Client: The target is the bacterial toxin HicA: MKRKELLRHLRQHGCRQLREGGNHTVFFNPSNFKTSTVPRHNEIEDFLANKICKDLGIPLVKKR

My starting nanobody, numbered sequentially, is: EVQLVESGGGLVQAGGSLRLFCAASGFTVSSYFMAWLRQAPGKRREWVATILSDGNTNYADSVKDRFTISRDNAKNTVSLQMNSLKPEDTAIYFCARARYPYPDRPGPLFAYWGQGTQVTVSS

The predicted pose of the binder on its target:
């Protein structure tokens, strides 16, 4: 999926960008205090996108 | 040993101001992400504000423009200036430190907490 779509989904569920790193962007979910990292590539594998959602405790973006 | 000790809580009238302090020992406050969280009776602990190691700050929407997080590296403290206080701000306020200096791994952001300081805002 497109990185932009994933980021929109994260923000829609209340996650915030915490820090921009060299290879990854760190996101934070204020509701449960959890973090995950999003690669800086334009395309994110659907499996990885759903793992990031699981890490942050938000609904998945796509079915397995 | 990592320790965090909050102080400065008390009773204040609505519309008033209060400043909280978090004294840190066992680590340098500028090396970690530091936060204030709060817990009202019967509710979950709620994130209030974060100050990153580079000095950037973030706030919950409910406190934005009323609260200011800051740190004093010389005293190794983190502070929360609270203005225009409302009864809804009544809670125990906790200082927290991130688990790692740079949170590049999935999982809980915060691993150390103080005992908390009570803030009560009367109407």

Consultant: Every structure and binding outcome here comes from computation rather than measurement.

Client: Does binding survive swapping the binder's phenylalanine 110 to isoleucine?

Consultant: No, it is predicted to weaken. Phe110 in CDR3 rests against target Phe28 and Phe33, and with isoleucine the binder cannot be placed reliably. That aromatic patch may prefer a ring.

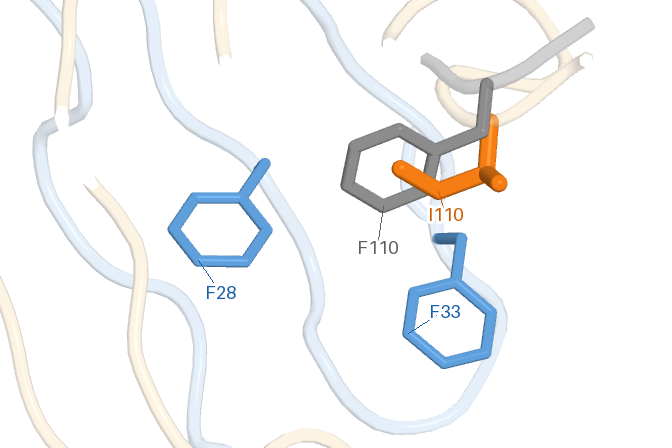
Phenylalanine 110 (gray) to isoleucine (orange), with target Phe28 and Phe33 (blue). These views use one predicted model apiece and draw its polar contacts as dashes; the text counts only contacts that most of the models share.

Client: So if I introduce asparagine 58 to aspartate and arginine 105 to tyrosine, does binding go down?

Consultant: No, predicted binding goes up, making this variant the parent. In CDR2, Asn58 has no stable partner, whereas Asp58 forms a salt bridge with target Arg16. Position 105 keeps its backbone hydrogen bond to target Thr35. The bridge plausibly helps, but this comparison cannot separate the swaps.

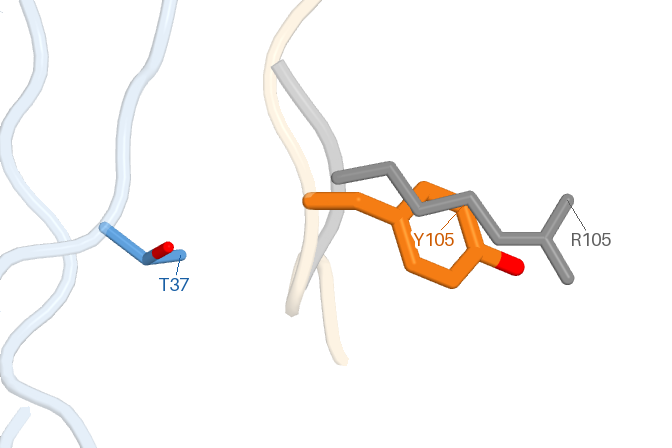
Arginine 105 to tyrosine, with target Thr37.

Client: What happens to affinity when I change proline 103 to isoleucine?

Consultant: Predicted affinity falls. Pro103 only grazes target Leu18, Val26 and Thr37, while isoleucine settles against the first two. However, binder Tyr102 loses target Arg19 and binder Leu109 loses target Leu18, suggesting that the new packing disturbs CDR3.

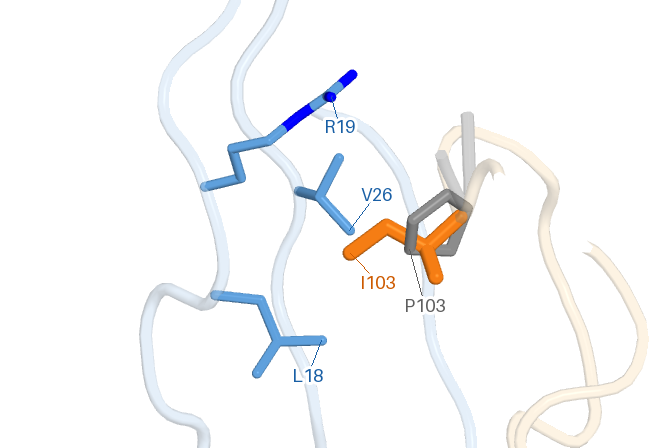
Proline 103 to isoleucine, with target Leu18, Arg19 and Val26.

Client: Does binding survive changing the binder's phenylalanine 33 to leucine?

Consultant: Yes, and it is predicted to improve, so this becomes the parent. Either CDR1 side chain meets target Leu18. Binder Tyr102 releases target Arg19, but binder Pro103 gains target Leu18 and Arg19, and binder Asp104 gains target Val26. The smaller leucine may let CDR3 settle closer.

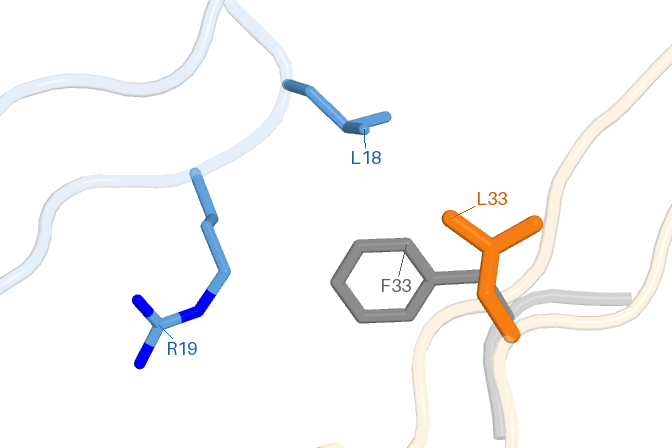
Binder phenylalanine 33 to leucine, with target Leu18 and Arg19.

Client: If I introduce leucine 33 to aspartate and proline 106 to leucine, does binding go down?

Consultant: Yes, predicted binding drops sharply. Asp33 trades hydrophobic contact with target Leu18 for a salt bridge to target Arg19, while binder Asp104 loses its own bridge there and its contact with target Val26. Leu106 gives up proline's contacts with target Ser36 and Asp55. Either swap could be responsible.

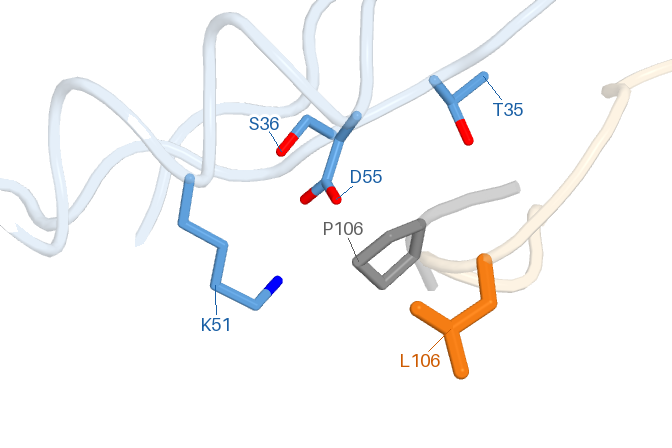
Proline 106 to leucine, with target Ser36 and Asp55.

Client: What happens to affinity with aspartate 104 to glutamate?

Consultant: Computed affinity falls. Asp104 fits against target Arg19, His24 and Val26, pairing with the arginine's charge and hydrogen bonding to the histidine. Glutamate, one carbon longer, keeps only the salt bridge, so length appears to matter alongside charge.

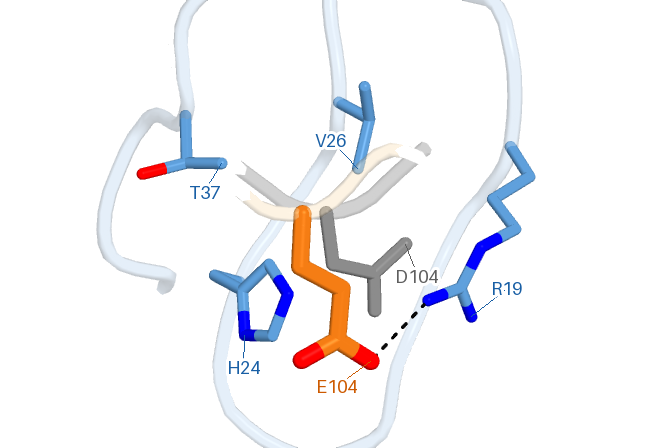
Aspartate 104 to glutamate, with target Arg19, His24 and Val26.

Client: Does binding survive reverting aspartate 58 to asparagine?

Consultant: No, modelled binding weakens. The neutral amide loses the bridge to target Arg16 and merely brushes target Gln17 and Leu18. Binder Asp104 and Leu109 also shed contacts. This isolates position 58 and supports keeping its negative charge.

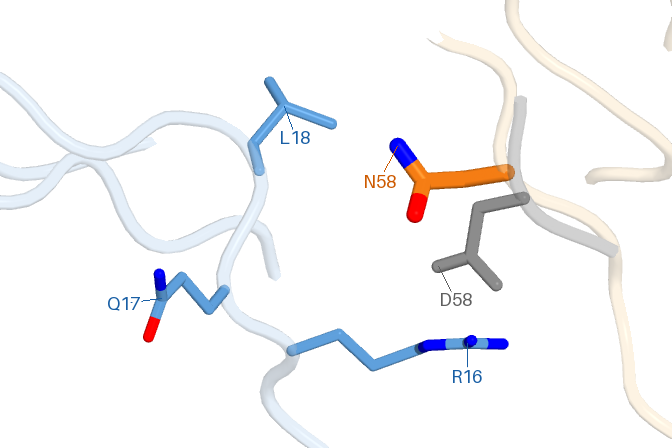
Aspartate 58 to asparagine, with target Arg16, Gln17 and Leu18.

Client: So if I introduce proline 108 to asparagine, does binding go down?

Consultant: No, it is predicted to rise, and Asn108 joins the parent. Proline only skims target Phe33 and Lys34, whereas asparagine lies against that lysine. A more flexible, polar residue may suit this spot.

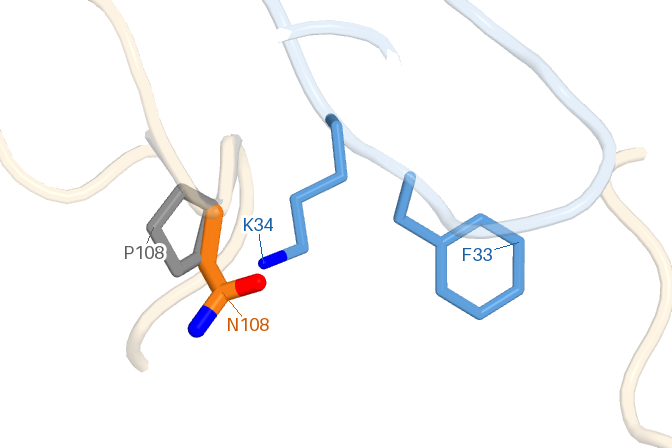
Proline 108 to asparagine, with target Phe33 and Lys34.

Client: What happens to affinity with serine 31 to threonine?

Consultant: Predicted affinity holds about steady. Neither residue at this CDR1 position makes lasting contact with the target, so the extra methyl group probably has little to do. The parent keeps serine.

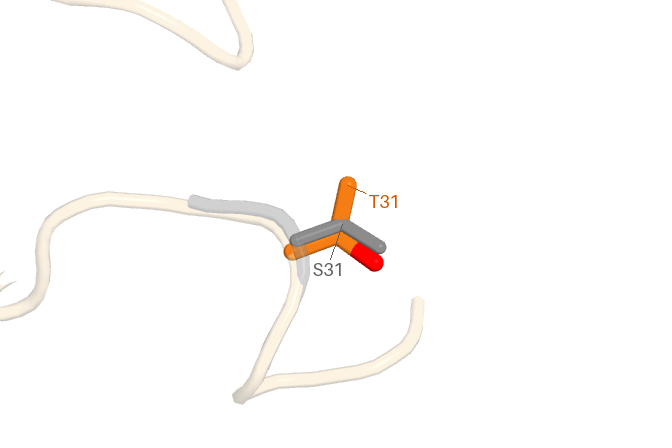
Serine 31 to threonine, with no target residue near enough to draw.

Client: Does binding survive asparagine 108 to tyrosine intact?

Consultant: No, it is expected to weaken. Both residues lie against target Lys34, so the contacts do not explain the loss.

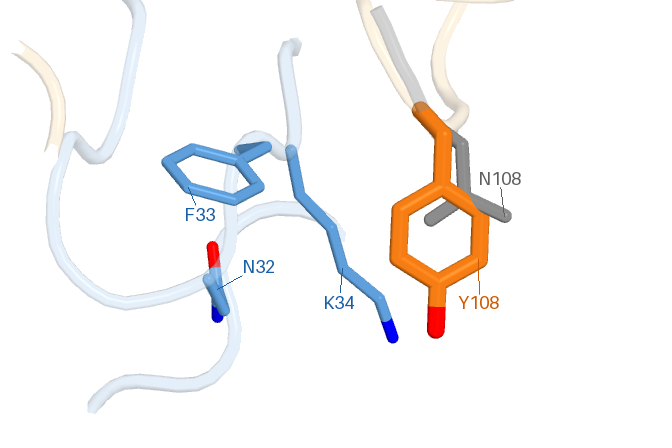
Asparagine 108 to tyrosine, with target Asn32, Phe33 and Lys34.

Client: If I introduce proline 103 to histidine and tyrosine 105 to valine, does binding go down?

Consultant: Yes, computed binding drops. His103 keeps target Leu18 but loses Arg19, while Val105 retains the backbone bond to target Thr35. Binder Pro106 gains target Ser36, yet binder Asp104 loses target Arg19 and Val26. The loop may shift, though neither swap can be singled out.

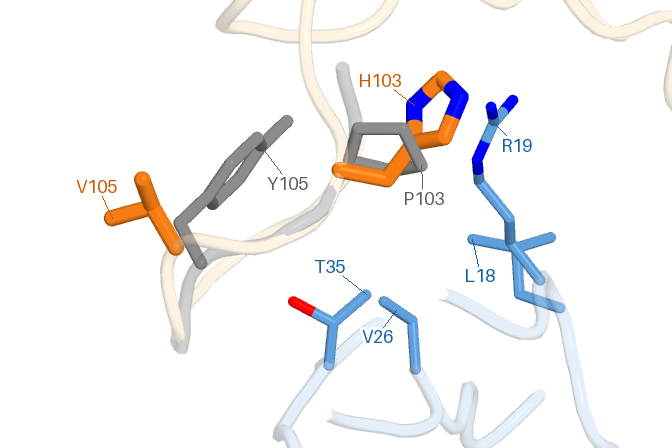
Proline 103 to histidine and tyrosine 105 to valine, with target Leu18, Arg19, Val26 and Thr35.

Client: What happens to affinity with proline 106 to histidine plus glycine 107 to lysine?

Consultant: Predicted affinity falls steeply. His106 exchanges proline's contact with target Asp55 for a backbone bond to target Thr35. Lys107 forms a salt bridge with that aspartate but keeps only part of glycine's hydrogen bonding to the threonine. Binder Pro103 and Asp104 lose packing too, so the new charge pair apparently cannot offset a poorer fit.

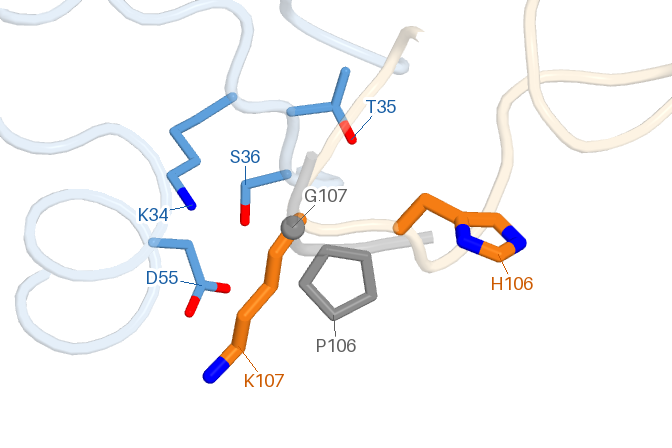
Proline 106 to histidine and glycine 107 to lysine, with target Thr35 and Asp55.

Client: Does binding survive leucine 109 to tyrosine intact?

Consultant: No, it is predicted to weaken greatly. Leu109 nestles among target Leu18, Phe28 and Thr35, with its backbone bonded to that of target Phe33. Tyrosine instead lies against target Lys34. Binder Asn108 gains bonds to target Thr35 while binder Pro103 and Asp104 lose packing, suggesting that the larger ring displaces the loop.

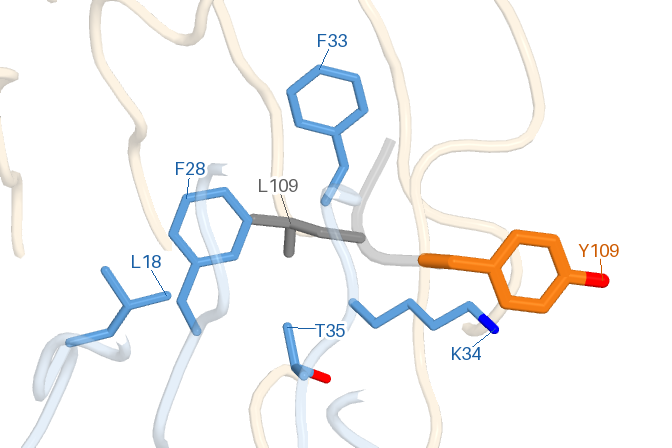
Leucine 109 to tyrosine, with target Leu18, Phe28, Lys34 and Thr35.

Client: So if I introduce proline 103 to leucine, does binding go down?

Consultant: Yes, modelled binding drops. Leucine keeps target Leu18 but trades target Arg19 for Val26, and binder Asp104 stops packing against those last two. As with isoleucine, losing proline's rigidity may unsettle the neighboring residues.

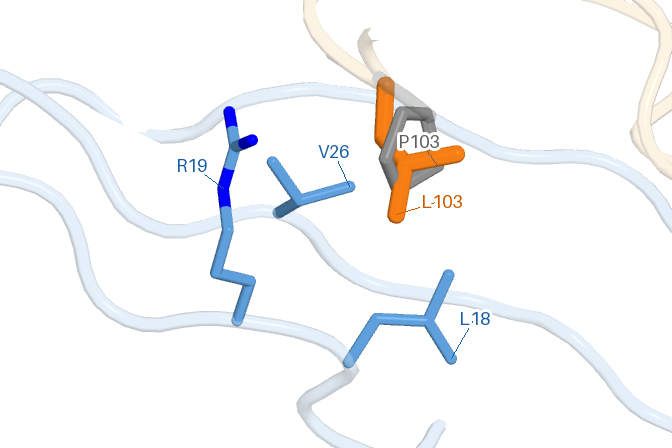
Proline 103 to leucine, with target Leu18, Arg19 and Val26.

Client: What happens to affinity with proline 106 to arginine?

Consultant: Predicted affinity falls. Proline rests on target Asp55; arginine forms a salt bridge there but also approaches the positive target Lys51. Repulsion may cancel the benefit. Binder Leu52 also loses target Leu18, and binder Asp104 its hydrogen bond to target His24.

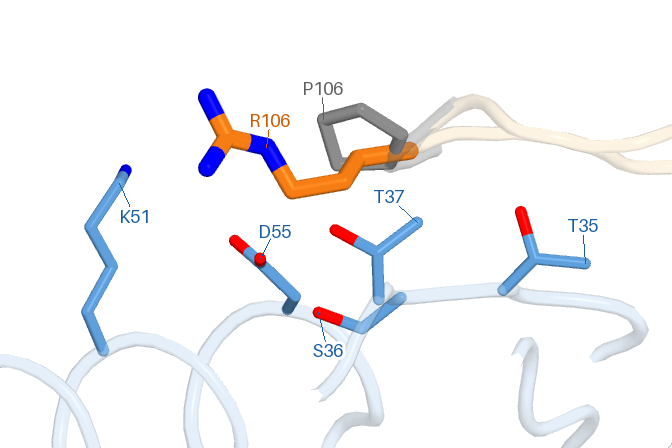
Proline 106 to arginine, with target Lys51 and Asp55.

Client: Does binding survive glycine 107 to leucine intact?

Consultant: No, computed binding weakens severely. The backbone bonds to target Thr35 persist, but binder Asp104 loses its bridge to target Arg19 and its bond to target His24. Glycine probably permits a loop shape that a bulky side chain disrupts.

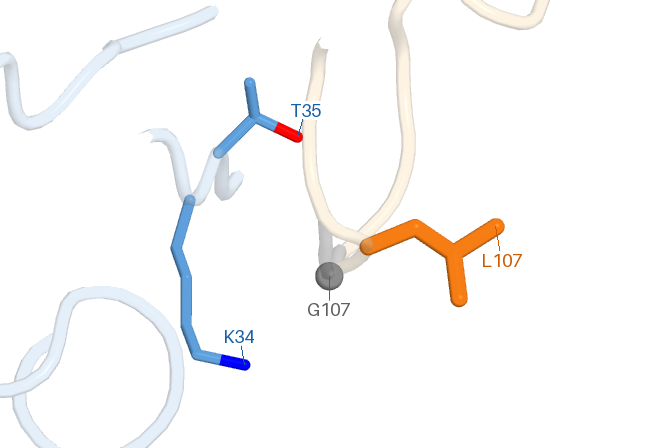
Glycine 107 to leucine, with target Lys34 and Thr35.

Client: If I introduce tyrosine 105 to glutamine, does binding go down?

Consultant: Yes, it is expected to drop. The backbone bond to target Thr35 remains. Binder Tyr102 gains target Arg19, but binder Pro103 and Asp104 stop packing there, and binder Asp61 loses its bridge to target Arg16. Tyrosine at 105 may help indirectly, by positioning other residues.

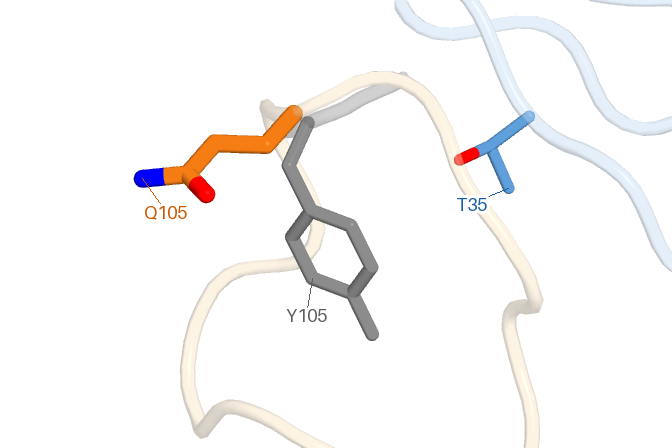
Tyrosine 105 to glutamine, with target Thr35.

Client: What happens to affinity with leucine 109 to tryptophan?

Consultant: Predicted affinity plunges. Leucine's fit among target Leu18, Phe28 and Thr35 gives way to a complex with no dependable arrangement. Like tyrosine, tryptophan seems too large for the site.

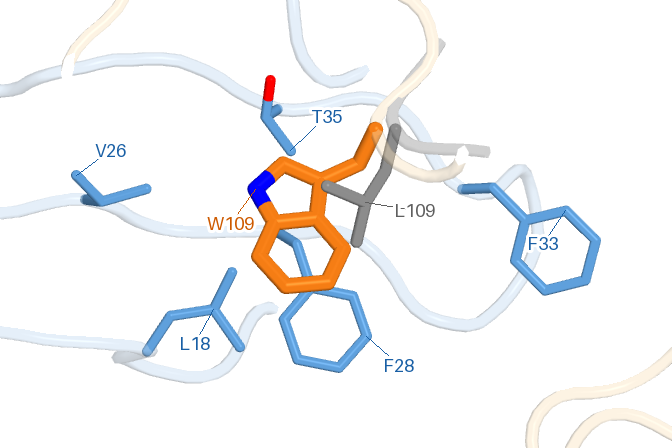
Leucine 109 to tryptophan, with target Leu18, Phe28 and Thr35.

Client: Does binding survive aspartate 104 to tryptophan intact?

Consultant: No, modelled binding weakens. Tryptophan only grazes target Thr37, forfeiting aspartate's contacts with target Arg19, His24 and Val26, and binder Pro103 loses its packing. A large neutral ring seems ill suited to this partly charged site.

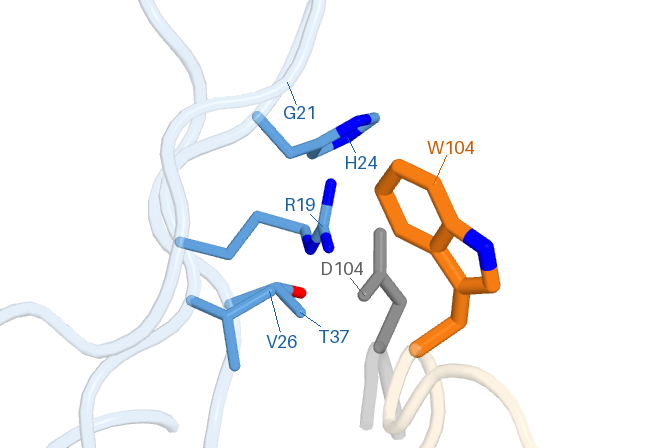
Aspartate 104 to tryptophan, with target Arg19, His24, Val26 and Thr37.

Client: Which variant comes out best overall?

Consultant: The one combining phenylalanine 33 to leucine, asparagine 58 to aspartate, arginine 105 to tyrosine and proline 108 to asparagine. Its interface is confidently modelled, and it is predicted to bind far better than the starting nanobody.

Its sequence is: EVQLVESGGGLVQAGGSLRLFCAASGFTVSSYLMAWLRQAPGKRREWVATILSDGNTDYADSVKDRFTISRDNAKNTVSLQMNSLKPEDTAIYFCARARYPYPDYPGNLFAYWGQGTQVTVSS

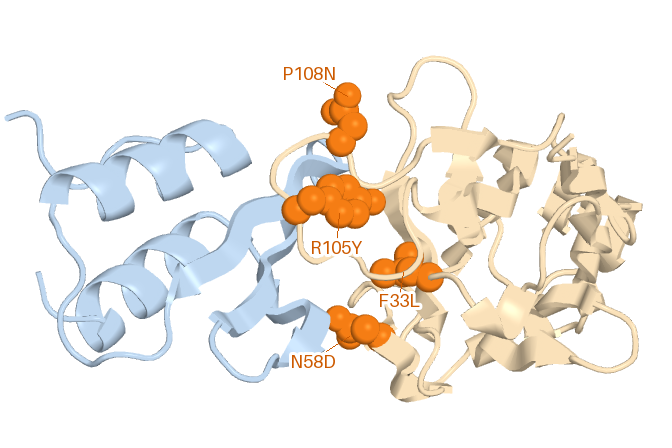
The final complex, with the target pale blue, the binder pale orange and the changed side chains as orange spheres.

Client: What does HicA want from a binder?

Consultant: The predictions favor hydrophobic cover for target Leu18, Phe28 and Phe33. Binder Leu33, Leu52, Leu109 and Phe110 supply it, together with framework residues including Leu37, Trp47 and Trp113. Size matters: leucine beats the aromatics tried at binder positions 33 and 109, while phenylalanine beats isoleucine at 110.

They also favor acids facing the target's arginines: binder Asp58 and Asp61 at target Arg16, and the short binder Asp104 at target Arg19 and His24. CDR3 hydrogen bonds through its backbone to the target strand carrying Phe33 and Thr35, and fares best with Pro103, Tyr105, Pro106, Gly107 and Asn108.

The predictions argue against large side chains at 107, big rings at 108 or 109, a longer residue at 104, and replacing the prolines at 103 and 106. Even a new salt bridge tends to be a poor trade when Asp104 loses its fit.